# Side-chain requirements of a minibinder against an anti-sigma factor antagonist

The target, an anti-sigma factor antagonist from Amycolatopsis: MTSGLTCTWSTPSADTARVEVVGDLEFATAGLLLRLVTDRLADHPGVREVHLDCGEIGFCDSSGLSELLKVHRAVVGTGRRLRLDNRKPALDRLLALTGTARYLTGETTDSRVVRDS

The starting binder, 67 residues in three helices: SMSMEEIPKAFHYILEKFEENEELSKKKKKQLDKILREKDKGEISEEEYVKRFNEFYEEFMKELEKQ

Co-folded model of the target and the binder:
Amino acid sequence: MTSGLTCTWSTPSADTARVEVVGDLEFATAGLLLRLVTDRLADHPGVREVHLDCGEIGFCDSSGLSELLKVHRAVVGTGRRLRLDNRKPALDRLLALTGTARYLTGETTDSRVVRDS
Amino acid sequence: SMSMEEIPKAFHYILEKFEENEELSKKKKKQLDKILREKDKGEISEEEYVKRFNEFYEEFMKELEKQ
């Protein structure tokens, strides 16, 4: 099955999972990332930290953001921690614009000082 | 009306209601994405973004109440 999104799970250590996310997070691909993460976490009870590698995410709109928020809830709701690694400037701008960066990363984004790169 | 600091909670709430109500999502999602795109492309200022988001939120709440 071919889609605009490819998600690849790996376990670089006993307690850490990495999910490489390649493509677009949008309405047409909604649900794919969440299903992969929830299925794989069920099979890997020892994983305590999940790293989404965001370096190859292309387009992301409100549907894509909703997907990331659902993934965050699913991971954190099981007592695990989520990290969004390698975010490109476009994703960072969306997270800042919507004020969701803290919820998704646990990092404090200075909402009063934004540097344009 | 909401400030820039209050938008995160409102945005989470909007997305939650879009998940729960497909008709609401169909009616309002494009407008929300348009505002986000215009701000991201520098076509509107932060002040205009906050204004447009507040206007959107008022209409969203009105539509939500029609249940």
């Amino acid at each position: 099955m071919t889609s605009g999104l490819t998600c690849t799970w790996s376990t670089p250590s006993a307690d850490t999972a990495r999910v490489e996310v390649v493509g677009d997070l949008e309405f047409a691909t909604a649900g794919l990332l969440l299903r992969l993460v929830t299925d794989r976490l069920a099979d890997h009870p020892g994983v305590r930290e999940v790293h989404l590698d965001c370096g190859e995410i292309g387009f992301c709109d409100s549907s894509g953001l909703s997907e990331l928020l659902k993934v965050h809830r699913a991971v954190v709701g099981t007592g695990r921690r989520l990290r969004l690694d390698n975010r490109k400037p476009a994703l960072d701008r969306l997270l800042a614009l919507t004020g969701t960066a803290r919820y998704l990363t646990g990092e404090t984004t200075d909402s009063r000082v934004v540097r344009d790169s | 009306s909401m400030s820039m600091e209050e938008i995160p909670k409102a945005f989470h709430y909007i997305l939650e209601k879009f998940e729960e109500n497909e008709e609401l999502s169909k009616k309002k999602k494009k407008q929300l994405d348009k505002i986000l795109r215009e701000k991201d492309k520098g076509e509107i200022s932060e002040e205009e973004y906050v204004k447009r988001f507040n206007e959107f939120y008022e209409e969203f709440m009105k539509e939500l109440e029609k249940q």

The site is largely helical. Target residues L65, L69, L97, T98, T100 and Y103 offer an uncharged packing surface, bordered by D61, S62 and S63 and by the basic K70, R73 and R93. The binder's first two helices make most of the contacts. Every structure and every effect on binding described here is computed, not measured.

Each mutant is built from and compared with the reference, the best design so far. Swap positions always belong to the binder, and swaps are carried forward only when a mutant becomes the reference.

## The target's leucine surface and its rim

Swapping M to S at position 4 and Y to I at position 49 is predicted to weaken binding greatly. In the reference, M4 on helix 1 only grazes target A96 and L97, whereas Y49 on helix 3 rests against L97 and hydrogen-bonds to its backbone. Isoleucine cannot make that bond, a plausible cause, but the mutant cannot be placed reliably on the target and neither swap is isolated.

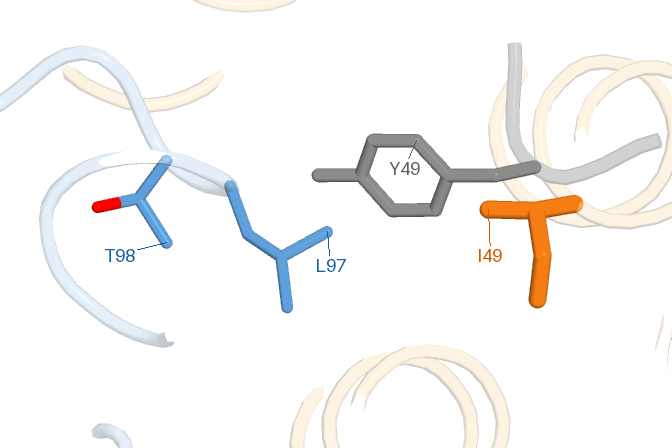
Y to I at position 49 near target L97 and T98, with the old side chain gray, the new one orange and target residues blue. Throughout, dashed lines are the polar contacts of just the one model drawn; the discussion ignores those that don't recur across predictions.

A single swap in helix 2, K to E at position 39, is predicted to impair binding severely. Both side chains lie against target L97, but binder E19 loses its salt bridge to target R73, and binder L36 loses contact with target T98. The charge reversal may unsettle the fit well beyond its own position.

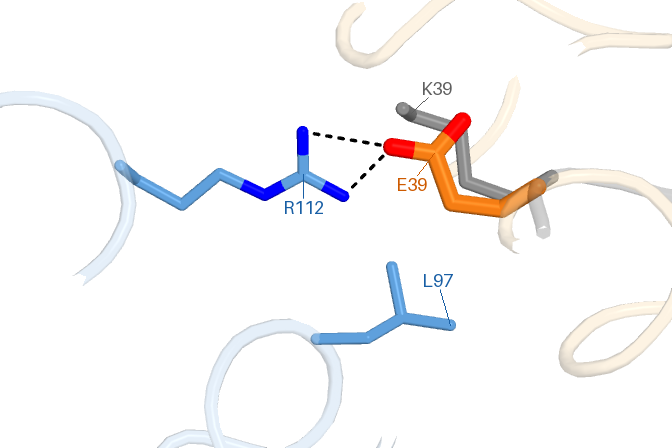
K to E at position 39, with target L97 and R112.

With L to I at position 15, in helix 1, predicted binding is essentially unchanged. Leucine touches target L65 and S66, while isoleucine touches S66 and L69, and binder F11 gains target T100. This patch seems to accept either aliphatic shape.

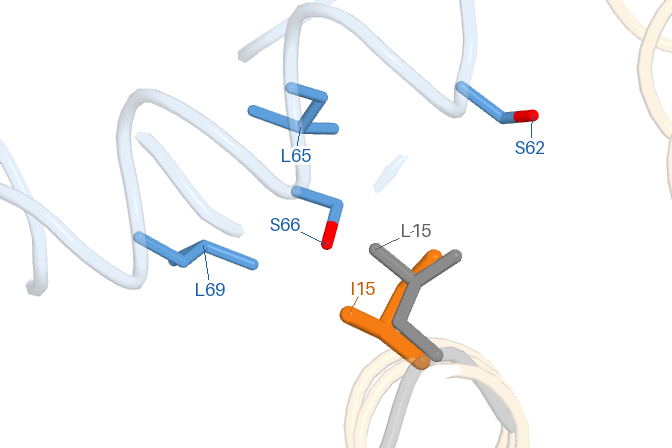
L to I at position 15 among target S62, L65, S66 and L69.

Combining M to L at position 4 with L to F at position 36 is predicted to weaken binding. L4 makes no lasting contact. On helix 2, F36 keeps the leucine's partners, target L97 and T98, and adds L94, while binder F11 again reaches target T100. These added contacts bring no net benefit and leave the decline unexplained.

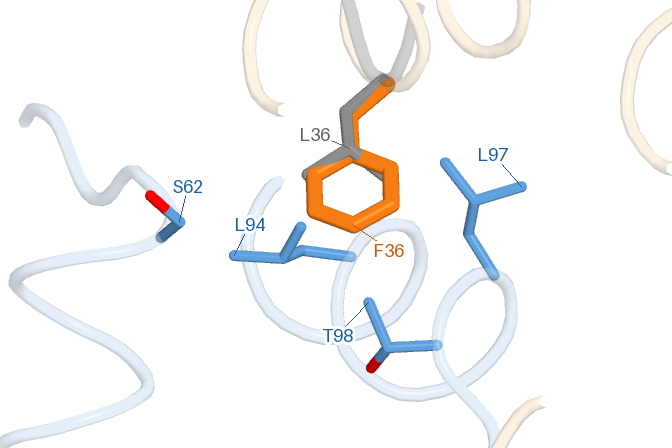
L to F at position 36, with target S62, L94, L97 and T98.

The mutant carrying D to H at position 33 and Y to G at position 49 is predicted to bind far more weakly. D33, on helix 2, sits near the like-charged target D61 but hydrogen-bonds to both the side chain and backbone of target S62. Histidine would relieve the repulsion yet might disrupt those bonds, and glycine removes the ring that meets target L97. No dependable pose emerges to distinguish these effects.

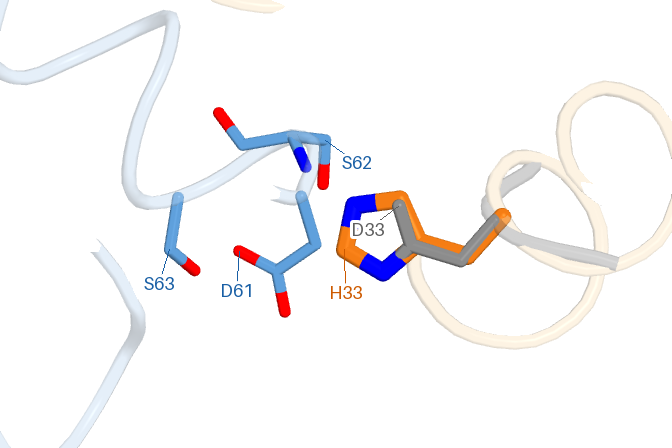
D to H at position 33, laid onto the reference pose beside target D61, S62 and S63.

Together, L to K at position 15 and L to V at position 32 are predicted to impair binding sharply, leaving the binder's placement uncertain. L32, on helix 2, only brushes target S62, while L15 sits against target L65 and S66. The cost of burying a charge there is a likely, though unproven, explanation.

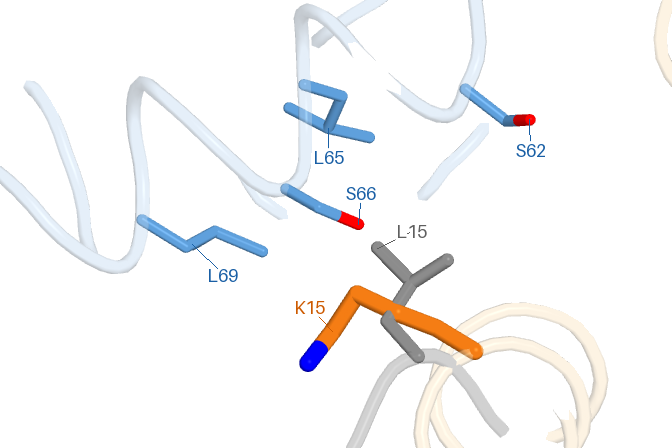
L to K at position 15, with target S62, L65, S66 and L69.

## Target F27 and the central packing surface

Changing S to K at position 25, in helix 2, is predicted to strengthen binding. Serine has no stable partner, whereas the longer lysine just reaches target F27 and S63. Its reach may be what helps, although such faint contacts are thin evidence. This mutant becomes the reference.

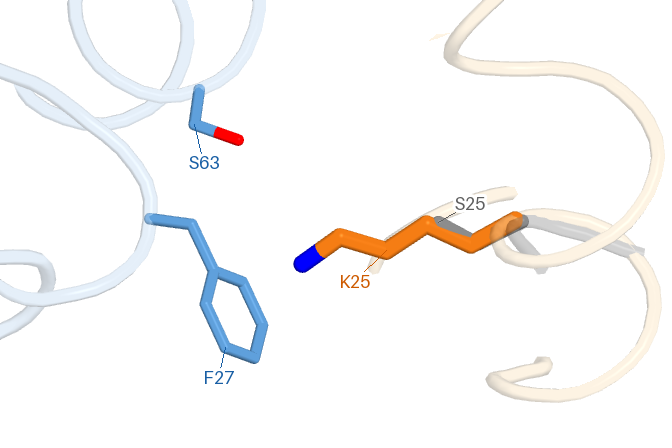
S to K at position 25 beside target F27 and S63.

Pairing L to E at position 15 with L to V at position 36 is predicted to weaken binding greatly. In the new reference these leucines meet target S66 and T98, respectively; the mutant has no well-defined pose. Glutamate is costly to strip of water and valine has less reach, so either swap could undermine the packing.

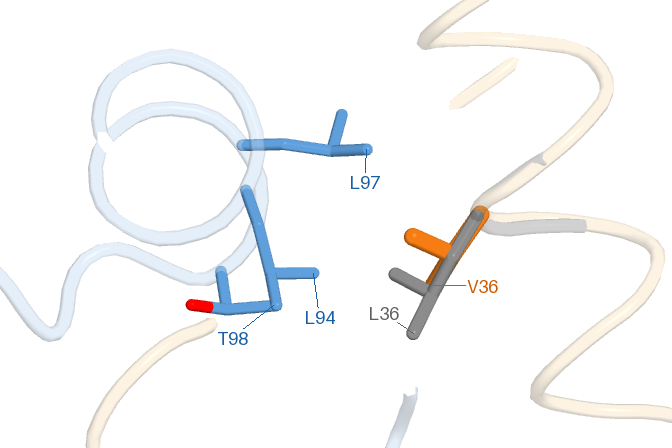
L to V at position 36, laid onto the reference pose with target L94, L97 and T98.

Two swaps in helix 1, P to L at position 8 and L to H at position 15, are predicted to impair binding severely. They replace the compact proline against target G99 and the leucine against target S66, and the resulting complex is too uncertain to interpret. Every polar replacement at position 15 has fared badly, suggesting a need for hydrophobicity, though each comes with a second swap.

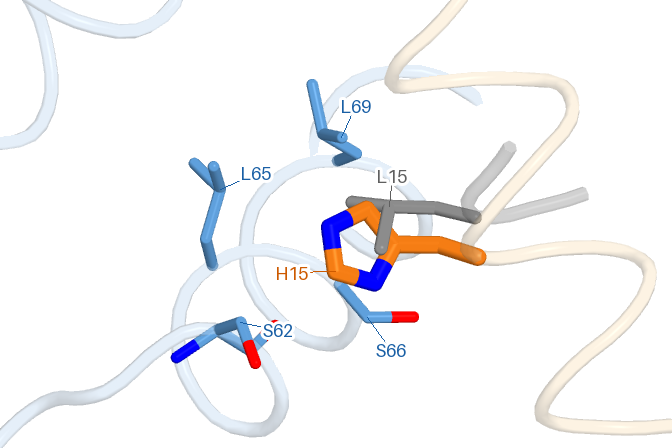
L to H at position 15 among target S62, L65, S66 and L69.

A large loss of binding is predicted for M to I at position 4 with L to W at position 32. The original contacts are slight, M4 with target A96 and L97 and L32 with target S62, and they do not explain it. Tryptophan might crowd the interface or the binder's own helices, but there is no trustworthy pose to check.

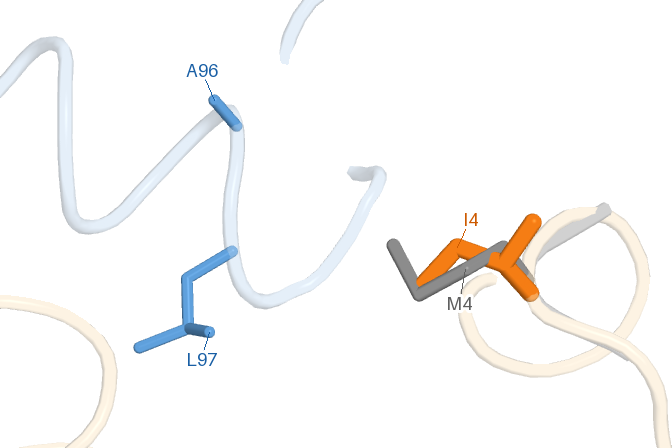
M to I at position 4, laid onto the reference pose near target A96 and L97.

## The target's S63 edge and G99 loop

Swapping K to E at position 25 and K to S at position 29, both in helix 2, is predicted to improve binding greatly. Where K25 only skims target F27 and S63, E25 lies against the ring and hydrogen-bonds to the serine. Position 29 gives up a salt bridge to target D61 and packing against S63, retaining only light contact with S62 and S63.

Helix 1 also adjusts. Binder H12 gains a backbone-to-backbone hydrogen bond with target T98, and it both touches target G99 and bonds to its backbone. Meanwhile binder P8 and F11 lose their packing against target G99 and L65, respectively, and binder E19 loses a salt bridge to target K70. The gain may come from this overall reseating, and neither swap alone can be credited. Both enter the reference.

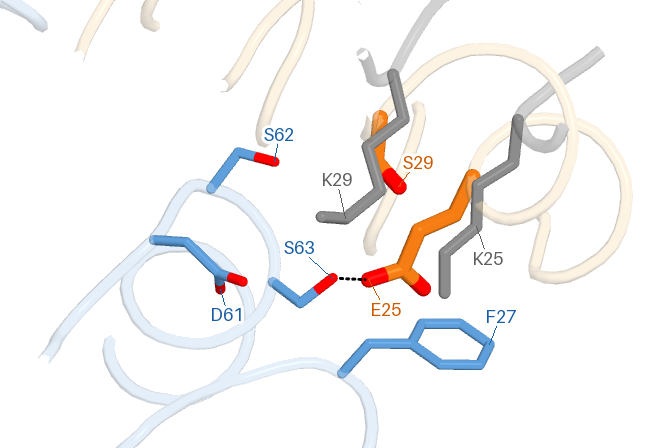
K to S at position 29 and K to E at position 25, with target F27, D61, S62 and S63.

Introducing P to A at position 8 along with E to K at position 25 is predicted to weaken binding sharply. Lysine again makes only glancing contact with target F27 and S63. Alanine settles against target G99, where proline lightly skirts A96 through G99, and the pose shifts. Binder L15 regains target S66 and binder Y49 regains target L97, but apparently this does not offset binder H12 losing its bonds to target T98 and G99.

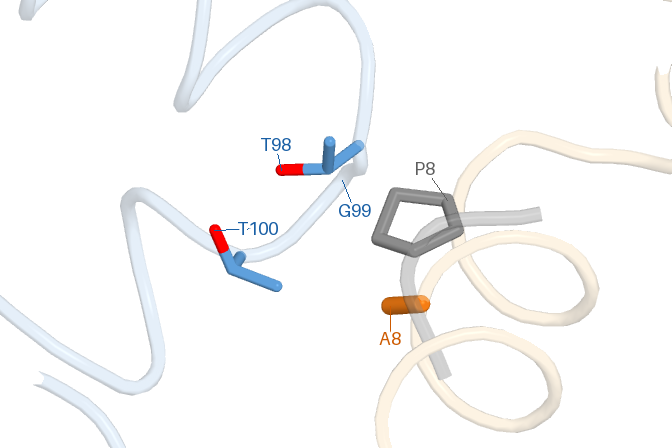
P to A at position 8 near target T98, G99 and T100, with the old binder laid onto the new pose.

Predicted binding holds steady with F to Y at position 11 and E to V at position 25. Either ring on helix 1 contacts target T98. Valine keeps target F27 without the bond to S63, while binder L15 and L36 lose target T98 and binder K26 loses F27. Unless tyrosine compensates, the bond to S63 appears dispensable.

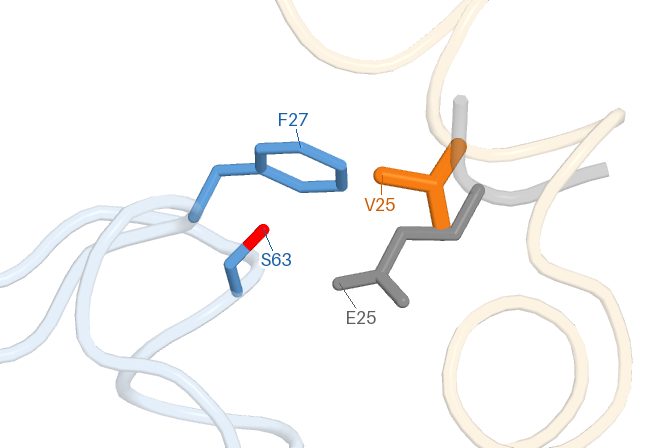
E to V at position 25 beside target F27 and S63.

On its own, P to A at position 8 is predicted to impair binding greatly. Alanine again moves against target G99, and binder H12 again loses its bonds to target T98 and G99. Contacts gained by binder D40 with target R93 and by binder Y49 with target L97 do not rescue it. This swap is therefore damaging without K25, perhaps because the rigid proline seats helix 1 so that H12 can reach the target backbone.

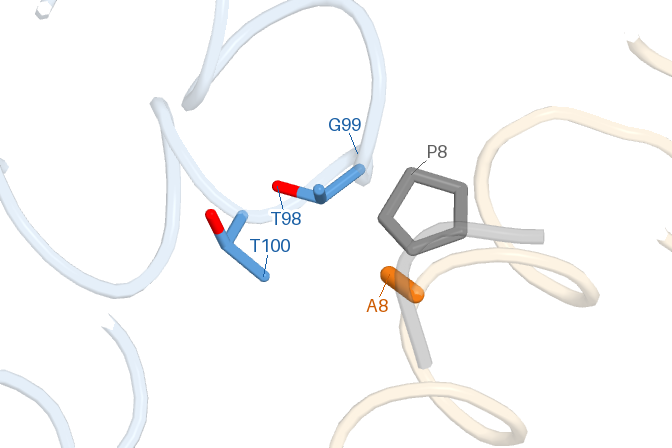
P to A at position 8, with the old binder laid onto the new pose beside target T98, G99 and T100.

## Helix 1 along target L69, K70 and T98

The combination of E to Y at position 19 and E to M at position 25 is predicted to weaken binding severely. E19 lies against target L69 and K70 and forms a salt bridge with R73; tyrosine keeps only K70 and adds a backbone hydrogen bond with S66. Methionine touches target F27 and S63 without the glutamate's hydrogen bond, and binder D40 loses target L94. Since valine is tolerated at position 25, the bulky tyrosine is a reasonable suspect, though methionine is not cleared.

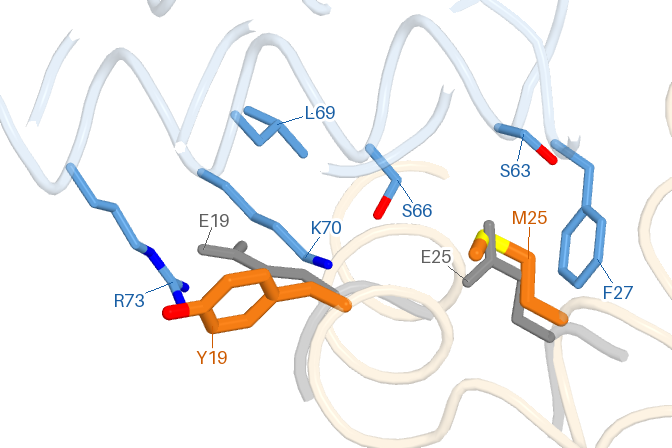
E to Y at position 19 and E to M at position 25, with target F27, S63, S66, L69, K70 and R73.

Swapping F to N at position 11 and R to Y at position 37 is predicted to leave binding about the same. Asparagine still meets target T98, so a ring seems unnecessary there. On helix 2, Y37 loses the arginine's faint contact with target F59. Other shifts have little net effect, including binder L36 and D40 leaving target L94 and D40 settling against target R93.

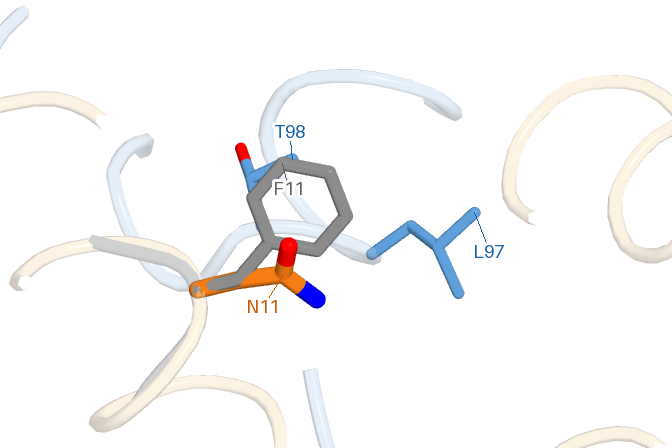
F to N at position 11 near target L97 and T98.

Changing E to L at position 16 and E to A at position 19 is predicted to improve binding. Leucine packs against target L69, which the glutamate hardly reaches. Alanine keeps target K70 but gives up L69 and the salt bridge to R73. The new leucine-to-leucine contact plausibly outweighs that ion pair, although the swaps are not tested separately. Both are carried forward.

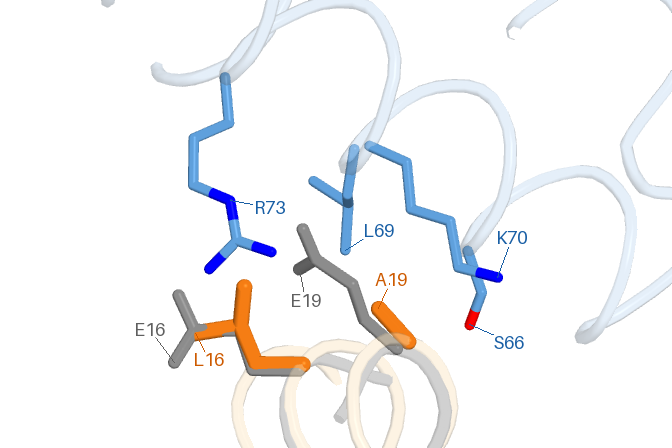
E to A at position 19 and E to L at position 16, with target S66, L69, K70 and R73.

## The interface as a whole

This last mutant is the best design overall and is predicted to bind far more strongly than the start. It differs from the start by L16, A19, E25 and S29, and its interface is modelled with confidence.

Its sequence is: SMSMEEIPKAFHYILLKFAENEELEKKKSKQLDKILREKDKGEISEEEYVKRFNEFYEEFMKELEKQ

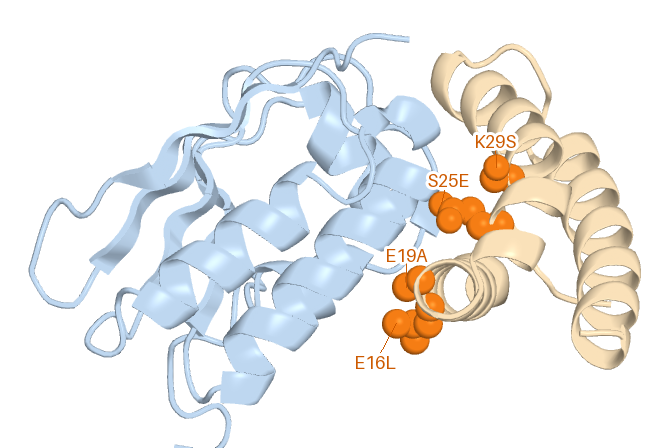
The final complex, with the target pale blue, the binder pale orange and side chains that differ from the start as orange spheres.

On helix 1, the predictions favor proline at position 8 and an H12 placed to bond with the backbone of target T98 and G99. They favor aliphatic side chains at positions 15 and 16, against target L65 and L69. Alanine suffices at position 19 alongside L16, and position 11 appears permissive.

On helix 2, they favor a side chain at position 25 that packs against target F27, such as glutamate paired with a small serine at position 29. The modelled interface also rests on D33 bonding to target S62, L36 and K39 covering target L97, and D40 pairing with target R93. Salt bridges to target D61 and R73 appear expendable.

The clearest things to avoid are alanine at position 8 and glutamate at position 39. Paired swaps also argue, less firmly, against polar residues at position 15, large aromatics at positions 19 and 32, and replacing L36 or Y49.